# Antibody Fv variants against a YCII-related domain-containing protein

Target, a YCII-related domain-containing protein: MFIVTVTYTAPLEDVEPLRPAHGDWLKQQIARRTLLVAGRQKALTGGVYLAPQMPVEDLGRLLATDPYVVGGVADHTVTEFTPHLVVPGLEALTVYE

Starting Fv, with heavy chain (HC) and light chain (LC) each numbered sequentially: VH: QVQLQESGPGLVKPSETLSLTCTVSGFTGRFYDDHWVRQAPGKGLEWLGVIETGEPPLYNTPFTSRLTISVDTSKNQFSLKLSSVTAADTAVYYCARDAGPDSYHWGQGTLVTVSS VL: EIVLTQSPDFQSVTPKEKVTITCRASQSVAESLHWYQQKPDQSPKLLIKHATSLMSGIPSRFSGSGSGTDFTLTINSLEAEDAATYYCQQRFYSPRTFGQGTKLEIK

Co-folded model of the target and the binder:
Amino acid sequence: MFIVTVTYTAPLEDVEPLRPAHGDWLKQQIARRTLLVAGRQKALTGGVYLAPQMPVEDLGRLLATDPYVVGGVADHTVTEFTPHLVVPGLEALTVYE
Amino acid sequence: QVQLQESGPGLVKPSETLSLTCTVSGFTGRFYDDHWVRQAPGKGLEWLGVIETGEPPLYNTPFTSRLTISVDTSKNQFSLKLSSVTAADTAVYYCARDAGPDSYHWGQGTLVTVSS
Amino acid sequence: EIVLTQSPDFQSVTPKEKVTITCRASQSVAESLHWYQQKPDQSPKLLIKHATSLMSGIPSRFSGSGSGTDFTLTINSLEAEDAATYYCQQRFYSPRTFGQGTKLEIK
């Protein structure tokens, strides 16, 4: 799985005009299950996504379509991890033999 | 099935405040955008603004000083207030909710006439 | 803010014909362009989102194409019920803007 950290690279006044397009993009990814969770950082410095396991190249292509990246107001950093332990109800996240 | 319905006075006097409420039923999602759009008689569509889940509203530039969009999540409603109206604000007003690829719904529209 | 210019403003069409409507943006809106159909005295109906994605329940004779600044809505074999006004809307930049509309009438 992947944690994607989104960091704004522009002032909030330049980010805000793209926020509705970014919201549209998030709704698409949630519906397609290419992102599982998306949220804003409380410090208002960006956001965080949780993405399911996929080829890292596919995640890179997906993230390049984020309106914040297309509009040049944010960058993504990606951390891959293996979810070994989950609460009851989230067992599908553990794809470990 | 999701349904949106606009409600409010159909006649508003010049210089007063136009106030509309959109009531949403049959919706259970948690992340969505609520929009107001209007259409003057015989004219095209004009986007007024949006309020997104957990975000402050964004307004179309001509309306930033006169328009307020707000939500009442306990009643599953969102509202529009447009102050200092003139005859130019006479239009059919639509509410809409966008919650994803297959969840995009419009109200039927309500005509608001600004006249003495 | 982004100006969308539709072409044509008006077209009289015959059933079974292929109809093409264009939308040009004053600057790139990537693929964040929607197409709406509006019949007289009705609310707009979303046909296509994100330039190419056909909404559930919309007939397959409707299709969308384009990215950046140039977008096209195509009706492959027009039916009488397709007489309506069609709007493009960009959703990449706030404020979201509509094209001026294209009215299709049946001959």

All structures, and all judgments of stronger, weaker or unchanged binding, were computed rather than measured.

## CDR-L2 and CDR-L3

The first step changed LC His50 to Ser in CDR-L2, where the histidine lay against target Gln28 and hydrogen-bonded to it. Predicted affinity stayed about the same, so the starting design remained the reference, the best design so far and the basis for the next step. Serine only grazed Gln28, and HC Phe31 lost its contact with target Lys27, suggesting that neither interaction contributed much.

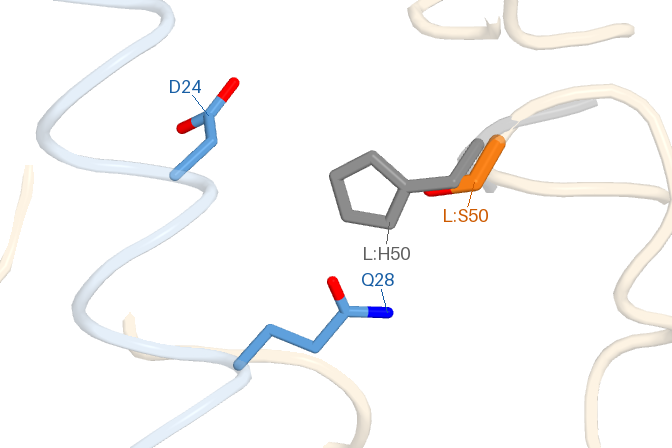
LC His50 to Ser, with the old side chain in gray, the new one in orange, and target Asp24 and Gln28 in blue. Here and below, any dashes link polar atoms that lie close in one sampled model; a bond that most other predictions lack is treated as absent in the text.

In CDR-L3, LC Ser94 to Thr altered a residue that rested on target Pro17 and shared a backbone-to-backbone hydrogen bond with it. The substitution was expected to enhance affinity greatly, and this variant became the reference. Threonine kept both contacts and added a side-chain hydrogen bond to the Pro17 backbone, while LC Arg96 lost its bond to the backbone of target Pro20. The small, branched side chain probably fitted this surface more closely and may have steadied the loop.

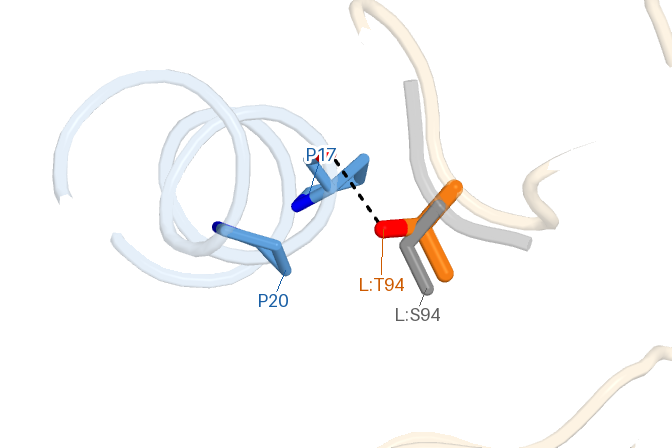
LC Ser94 to Thr, shown with target Pro17 and Pro20.

## CDR-H3 and the end of CDR-L3

HC Ala99 to Asp placed a carboxylate in CDR-H3, where alanine had just brushed target Lys27. Expected affinity fell, and alanine was retained. The aspartate formed no salt bridge with the lysine, nor any other lasting target contact. It may have paid the cost of bringing a charge near the interface without gaining a partner.

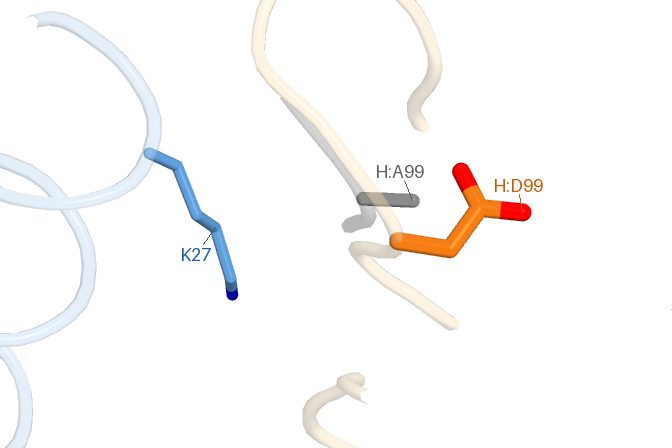
HC Ala99 to Asp, shown with target Lys27.

LC Arg96 to Phe replaced a CDR-L3 residue that formed a salt bridge with target Asp24. This was expected to enhance affinity, and Phe96 joined Thr94 in the LC of the new reference. The ring settled against target Pro20, as did LC Thr94, while HC Glu52 gained packing against target Arg19 and LC His50 gained a hydrogen bond to Asp24. HC Asp33 no longer sat close to the like charge of Asp24. On the other hand, LC Arg91 lost its salt bridge to Asp24, and LC Thr94 its side-chain hydrogen bond to target Pro17. An aromatic ring suits a proline's nonpolar face, and this, with the surrounding adjustments, plausibly outweighed the lost polar contacts.

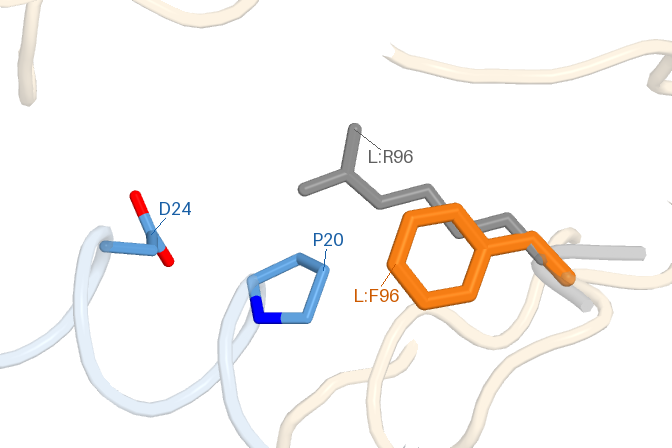
LC Arg96 to Phe, shown with target Pro20 and Asp24.

## CDR-H2 and CDR-L3 around target Pro20 and Ala21

HC Leu58 to Phe enlarged a CDR-H2 side chain that lay against target Glu16, Arg19 and Pro20. A large reduction in affinity was predicted, and the reference kept leucine. Phenylalanine touched the same residues and reached target Pro17 too, but HC Glu52 lost its packing against Arg19. The ring may have crowded its neighbors, at a cost the extra contact could not repay.

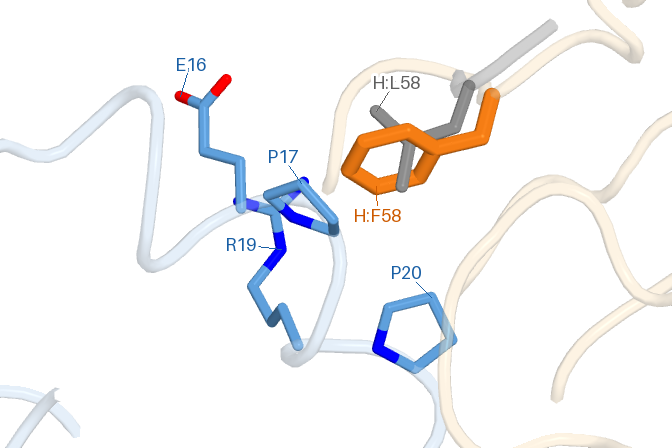
HC Leu58 to Phe, shown with target Glu16, Pro17, Arg19 and Pro20.

The next step, LC Arg91 to Ser, shortened a CDR-L3 residue that by now made only glancing contact with target Ala21. It was expected to leave affinity essentially unchanged and was not carried forward. Serine skimmed Ala21 in the same way. With its salt bridge already gone, the arginine apparently had little to lose.

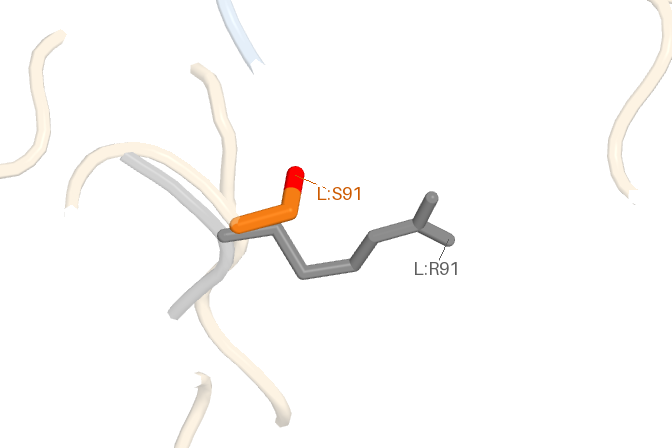
LC Arg91 to Ser, with no target residue near enough to be drawn.

LC Phe96 to Tyr added a hydroxyl to the ring that rested on target Pro20. Modelled affinity held level, so phenylalanine stayed. Tyrosine exchanged the Pro20 packing for a hydrogen bond to the backbone of target Ala21. The two interactions may have been of similar value, making either aromatic residue acceptable.

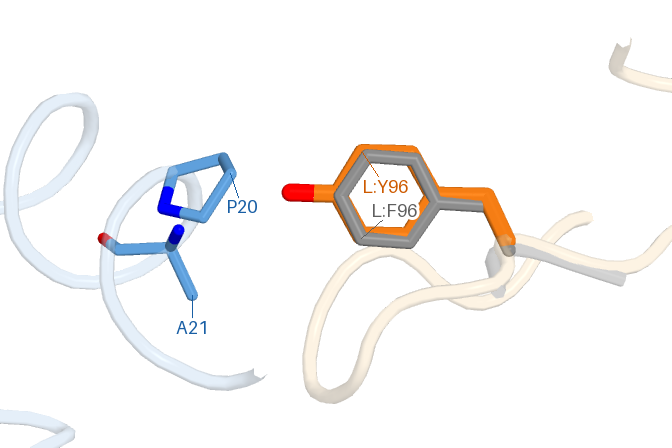
LC Phe96 to Tyr, shown with target Pro20 and Ala21.

In CDR-H2, HC Val50 to Phe put a ring where valine had scarcely reached target Pro20. The substitution was expected to reduce affinity sharply and was dropped. Phenylalanine did press against Pro20, but HC Glu52 lost its packing against target Arg19 and Pro20, and HC Pro56 lost its backbone hydrogen bond to Arg19. As at HC position 58, added bulk seemed to disturb the loop's hold on Arg19.

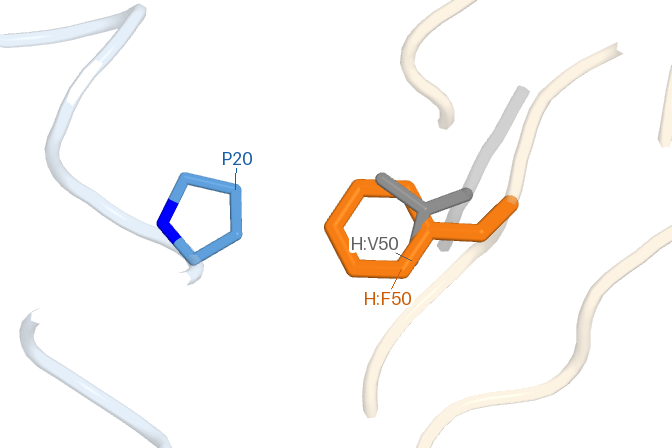
HC Val50 to Phe, shown with target Pro20.

LC Arg91 to Met substituted a long, uncharged side chain for the arginine that lightly touched target Ala21. No appreciable shift in affinity was predicted, and the reference stood. Methionine made the same marginal contact, suggesting that a hydrophobic chain found nothing more to engage here.

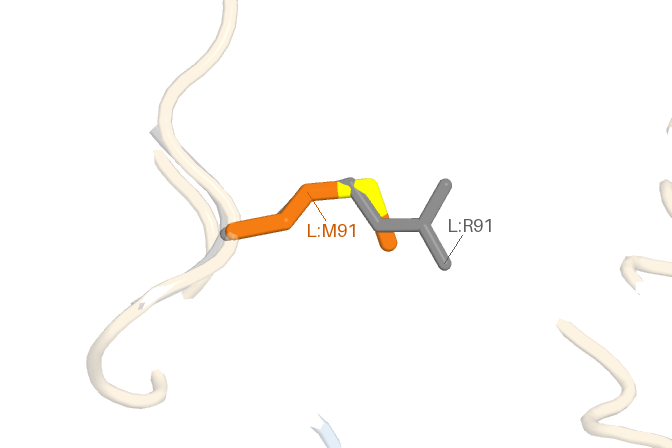
LC Arg91 to Met, with no target residue close enough to appear.

## Backbone contacts with target Arg19 and Pro17

HC Pro56 to Ala removed the ring from a CDR-H2 residue whose backbone hydrogen-bonded to target Arg19. This was expected to preserve affinity, and proline remained in the reference. Alanine made the same bond, so the loop apparently did not need proline's rigidity to present its main chain.

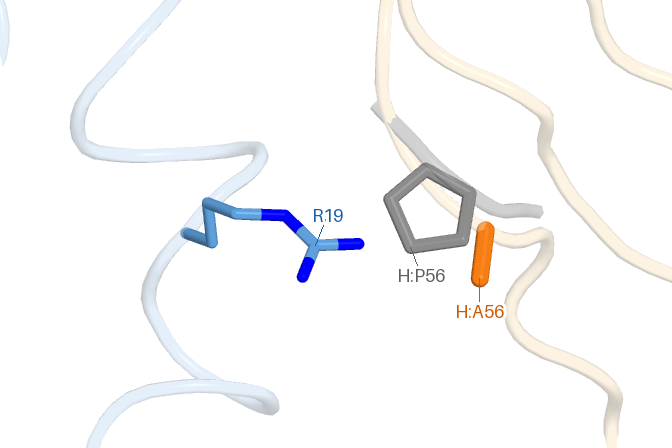
HC Pro56 to Ala, shown with target Arg19.

LC Thr94 to Leu changed the CDR-L3 residue that bonded backbone to backbone with target Pro17 and leaned on target Pro20. Predicted affinity declined, and threonine was kept. Leucine retained the hydrogen bond and lay against both prolines, while LC Tyr93 also gained contact with Pro17. These contacts did not explain the loss, although a compact side chain may simply have suited the space better.

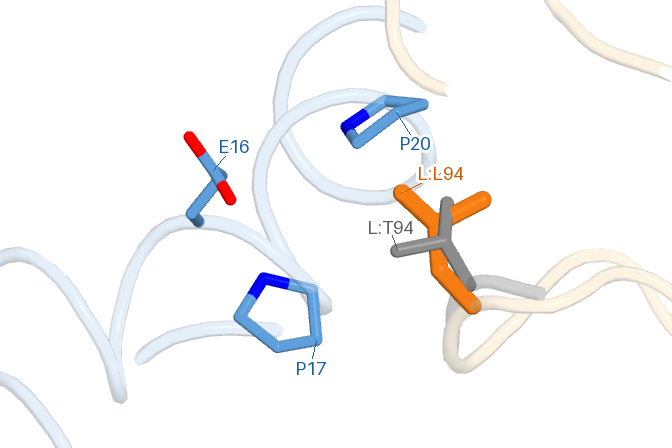
LC Thr94 to Leu, shown with target Glu16, Pro17 and Pro20.

HC Pro56 to Glu introduced a negative charge at the residue whose main chain bonded to target Arg19. Affinity was expected to be much the same, and the substitution was not adopted. Glutamate kept the backbone bond but formed no salt bridge with the arginine. Together with alanine, it pointed to a position where the side chain mattered little.

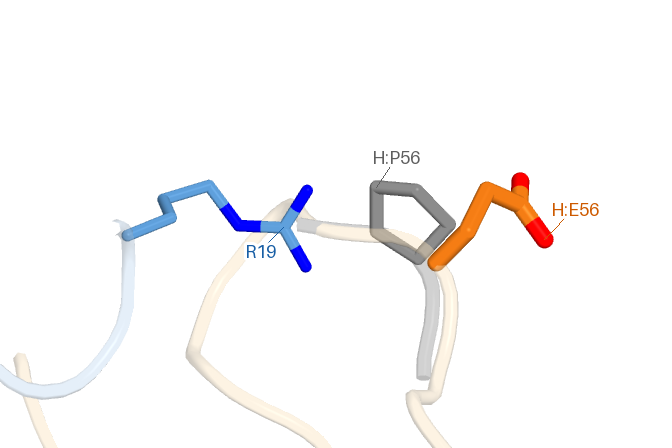
HC Pro56 to Glu, shown with target Arg19.

## CDR-L3 at target Leu18, Pro67 and Val70

LC Phe92 to Tyr added a hydroxyl to a ring nestled against target Leu18, Pro67 and Val70. The change was expected to reduce affinity and was set aside. Tyrosine still met Leu18 and Pro67 but lost Val70. The polar tip was probably a poor match for this hydrophobic patch and may have shifted the ring.

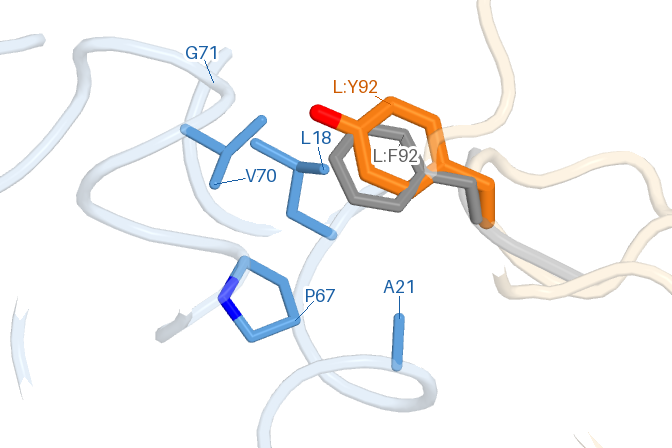
LC Phe92 to Tyr, shown with target Leu18, Ala21, Pro67, Val70 and Gly71.

LC Phe92 to Ile replaced the same ring, on the same patch, with a smaller branched side chain. Expected affinity dropped steeply, and phenylalanine again stayed. Isoleucine likewise held target Leu18 and Pro67 and lost Val70. Hydrophobicity alone therefore seemed insufficient, and the larger penalty than with tyrosine suggested that the reach and flat shape of a ring mattered.

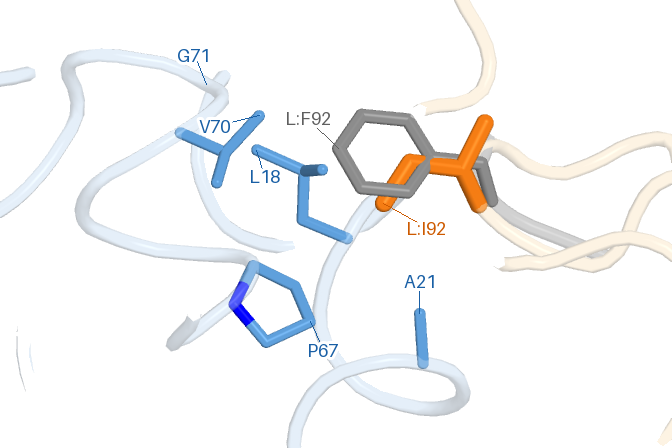
LC Phe92 to Ile, shown with target Leu18, Ala21, Pro67, Val70 and Gly71.

## Charged positions in CDR-H2, CDR-L3 and CDR-H1

HC Glu55 to Leu neutralized a CDR-H2 residue that lay along target Arg19 and formed salt bridges with both it and target Arg40. Predicted affinity was about equal to that of the reference, which kept glutamate. Leucine gave up the salt bridges but packed against both arginines. Nonpolar contact may have compensated, or the bridges may have been worth little, as is common when they are exposed to water.

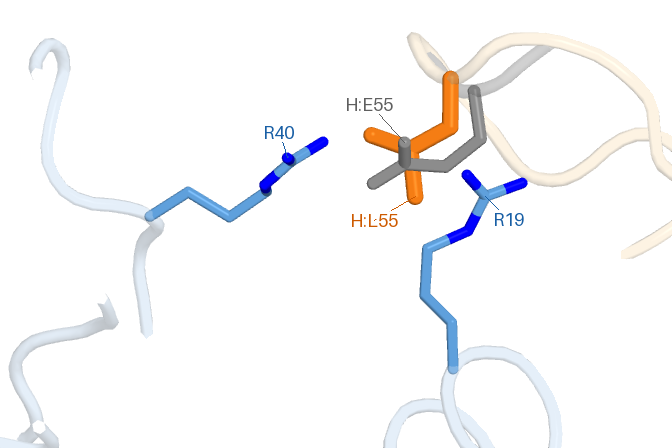
HC Glu55 to Leu, shown with target Arg19 and Arg40.

LC Arg91 to Gly removed the whole side chain from the CDR-L3 residue that grazed target Ala21. The expected effect on affinity was neutral, leaving the reference unchanged. Glycine kept the faint contact, in line with serine and methionine, so this side chain appeared dispensable once LC Phe96 was present.

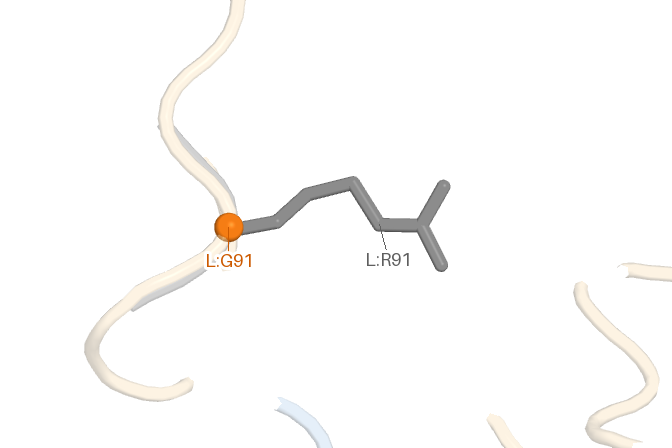
LC Arg91 to Gly, with no target residue within drawing range.

In CDR-H1, HC Asp33 to Val replaced the salt-bridge partner of target Lys27. This was expected to reduce affinity greatly, and aspartate was retained. Valine hardly reached the lysine, and HC Glu52 lost its packing against target Arg19 and Pro20. The penalty likely reflected both the missing charge pair and the disturbance to CDR-H2.

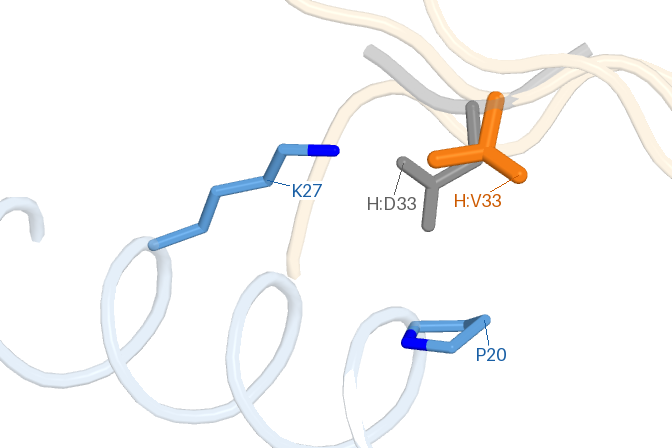
HC Asp33 to Val, shown with target Pro20 and Lys27.

## The whole interface

The best design carried LC Ser94 to Thr and LC Arg96 to Phe. Together they were expected to enhance affinity greatly over the starting Fv, and the interface was modelled with confidence.

Final Fv: VH: QVQLQESGPGLVKPSETLSLTCTVSGFTGRFYDDHWVRQAPGKGLEWLGVIETGEPPLYNTPFTSRLTISVDTSKNQFSLKLSSVTAADTAVYYCARDAGPDSYHWGQGTLVTVSS VL: EIVLTQSPDFQSVTPKEKVTITCRASQSVAESLHWYQQKPDQSPKLLIKHATSLMSGIPSRFSGSGSGTDFTLTINSLEAEDAATYYCQQRFYTPFTFGQGTKLEIK

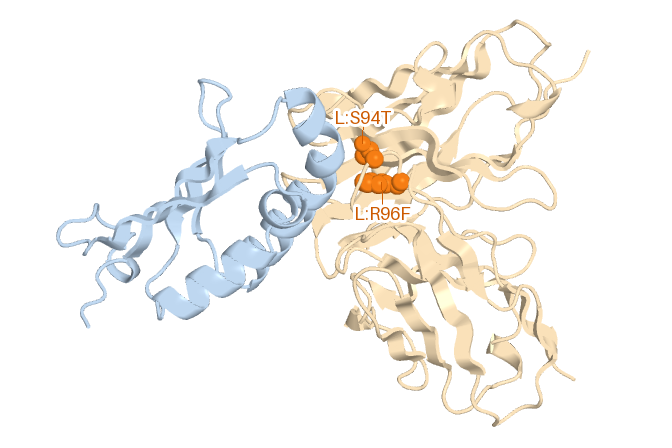
The final complex, with the target in pale blue, the Fv in pale orange, and the side chains that differ from the start, LC Thr94 and Phe96, as orange spheres.

The predictions favored a CDR-L3 fitted closely to the target's nonpolar helical surface. That meant phenylalanine at LC 92 to span target Leu18, Pro67 and Val70, compact threonine at LC 94 beside target Pro17 and Pro20, and phenylalanine or tyrosine at LC 96 near target Pro20 and Ala21. In the HC, they favored aspartate at 33 opposite target Lys27, and moderate aliphatic side chains, Val50 and Leu58, that left HC Glu52 and the HC 56 backbone in place on target Arg19.

LC 50, LC 91, HC 55 and HC 56 tolerated the substitutions tried, so a salt bridge or hydrogen bond in the model did not by itself mark an essential side chain. The predictions argued against phenylalanine at HC 50 or 58, valine at HC 33, aspartate at HC 99, leucine at LC 94, and tyrosine or isoleucine at LC 92. Near target Pro20, they rewarded a close fit more than added contact alone.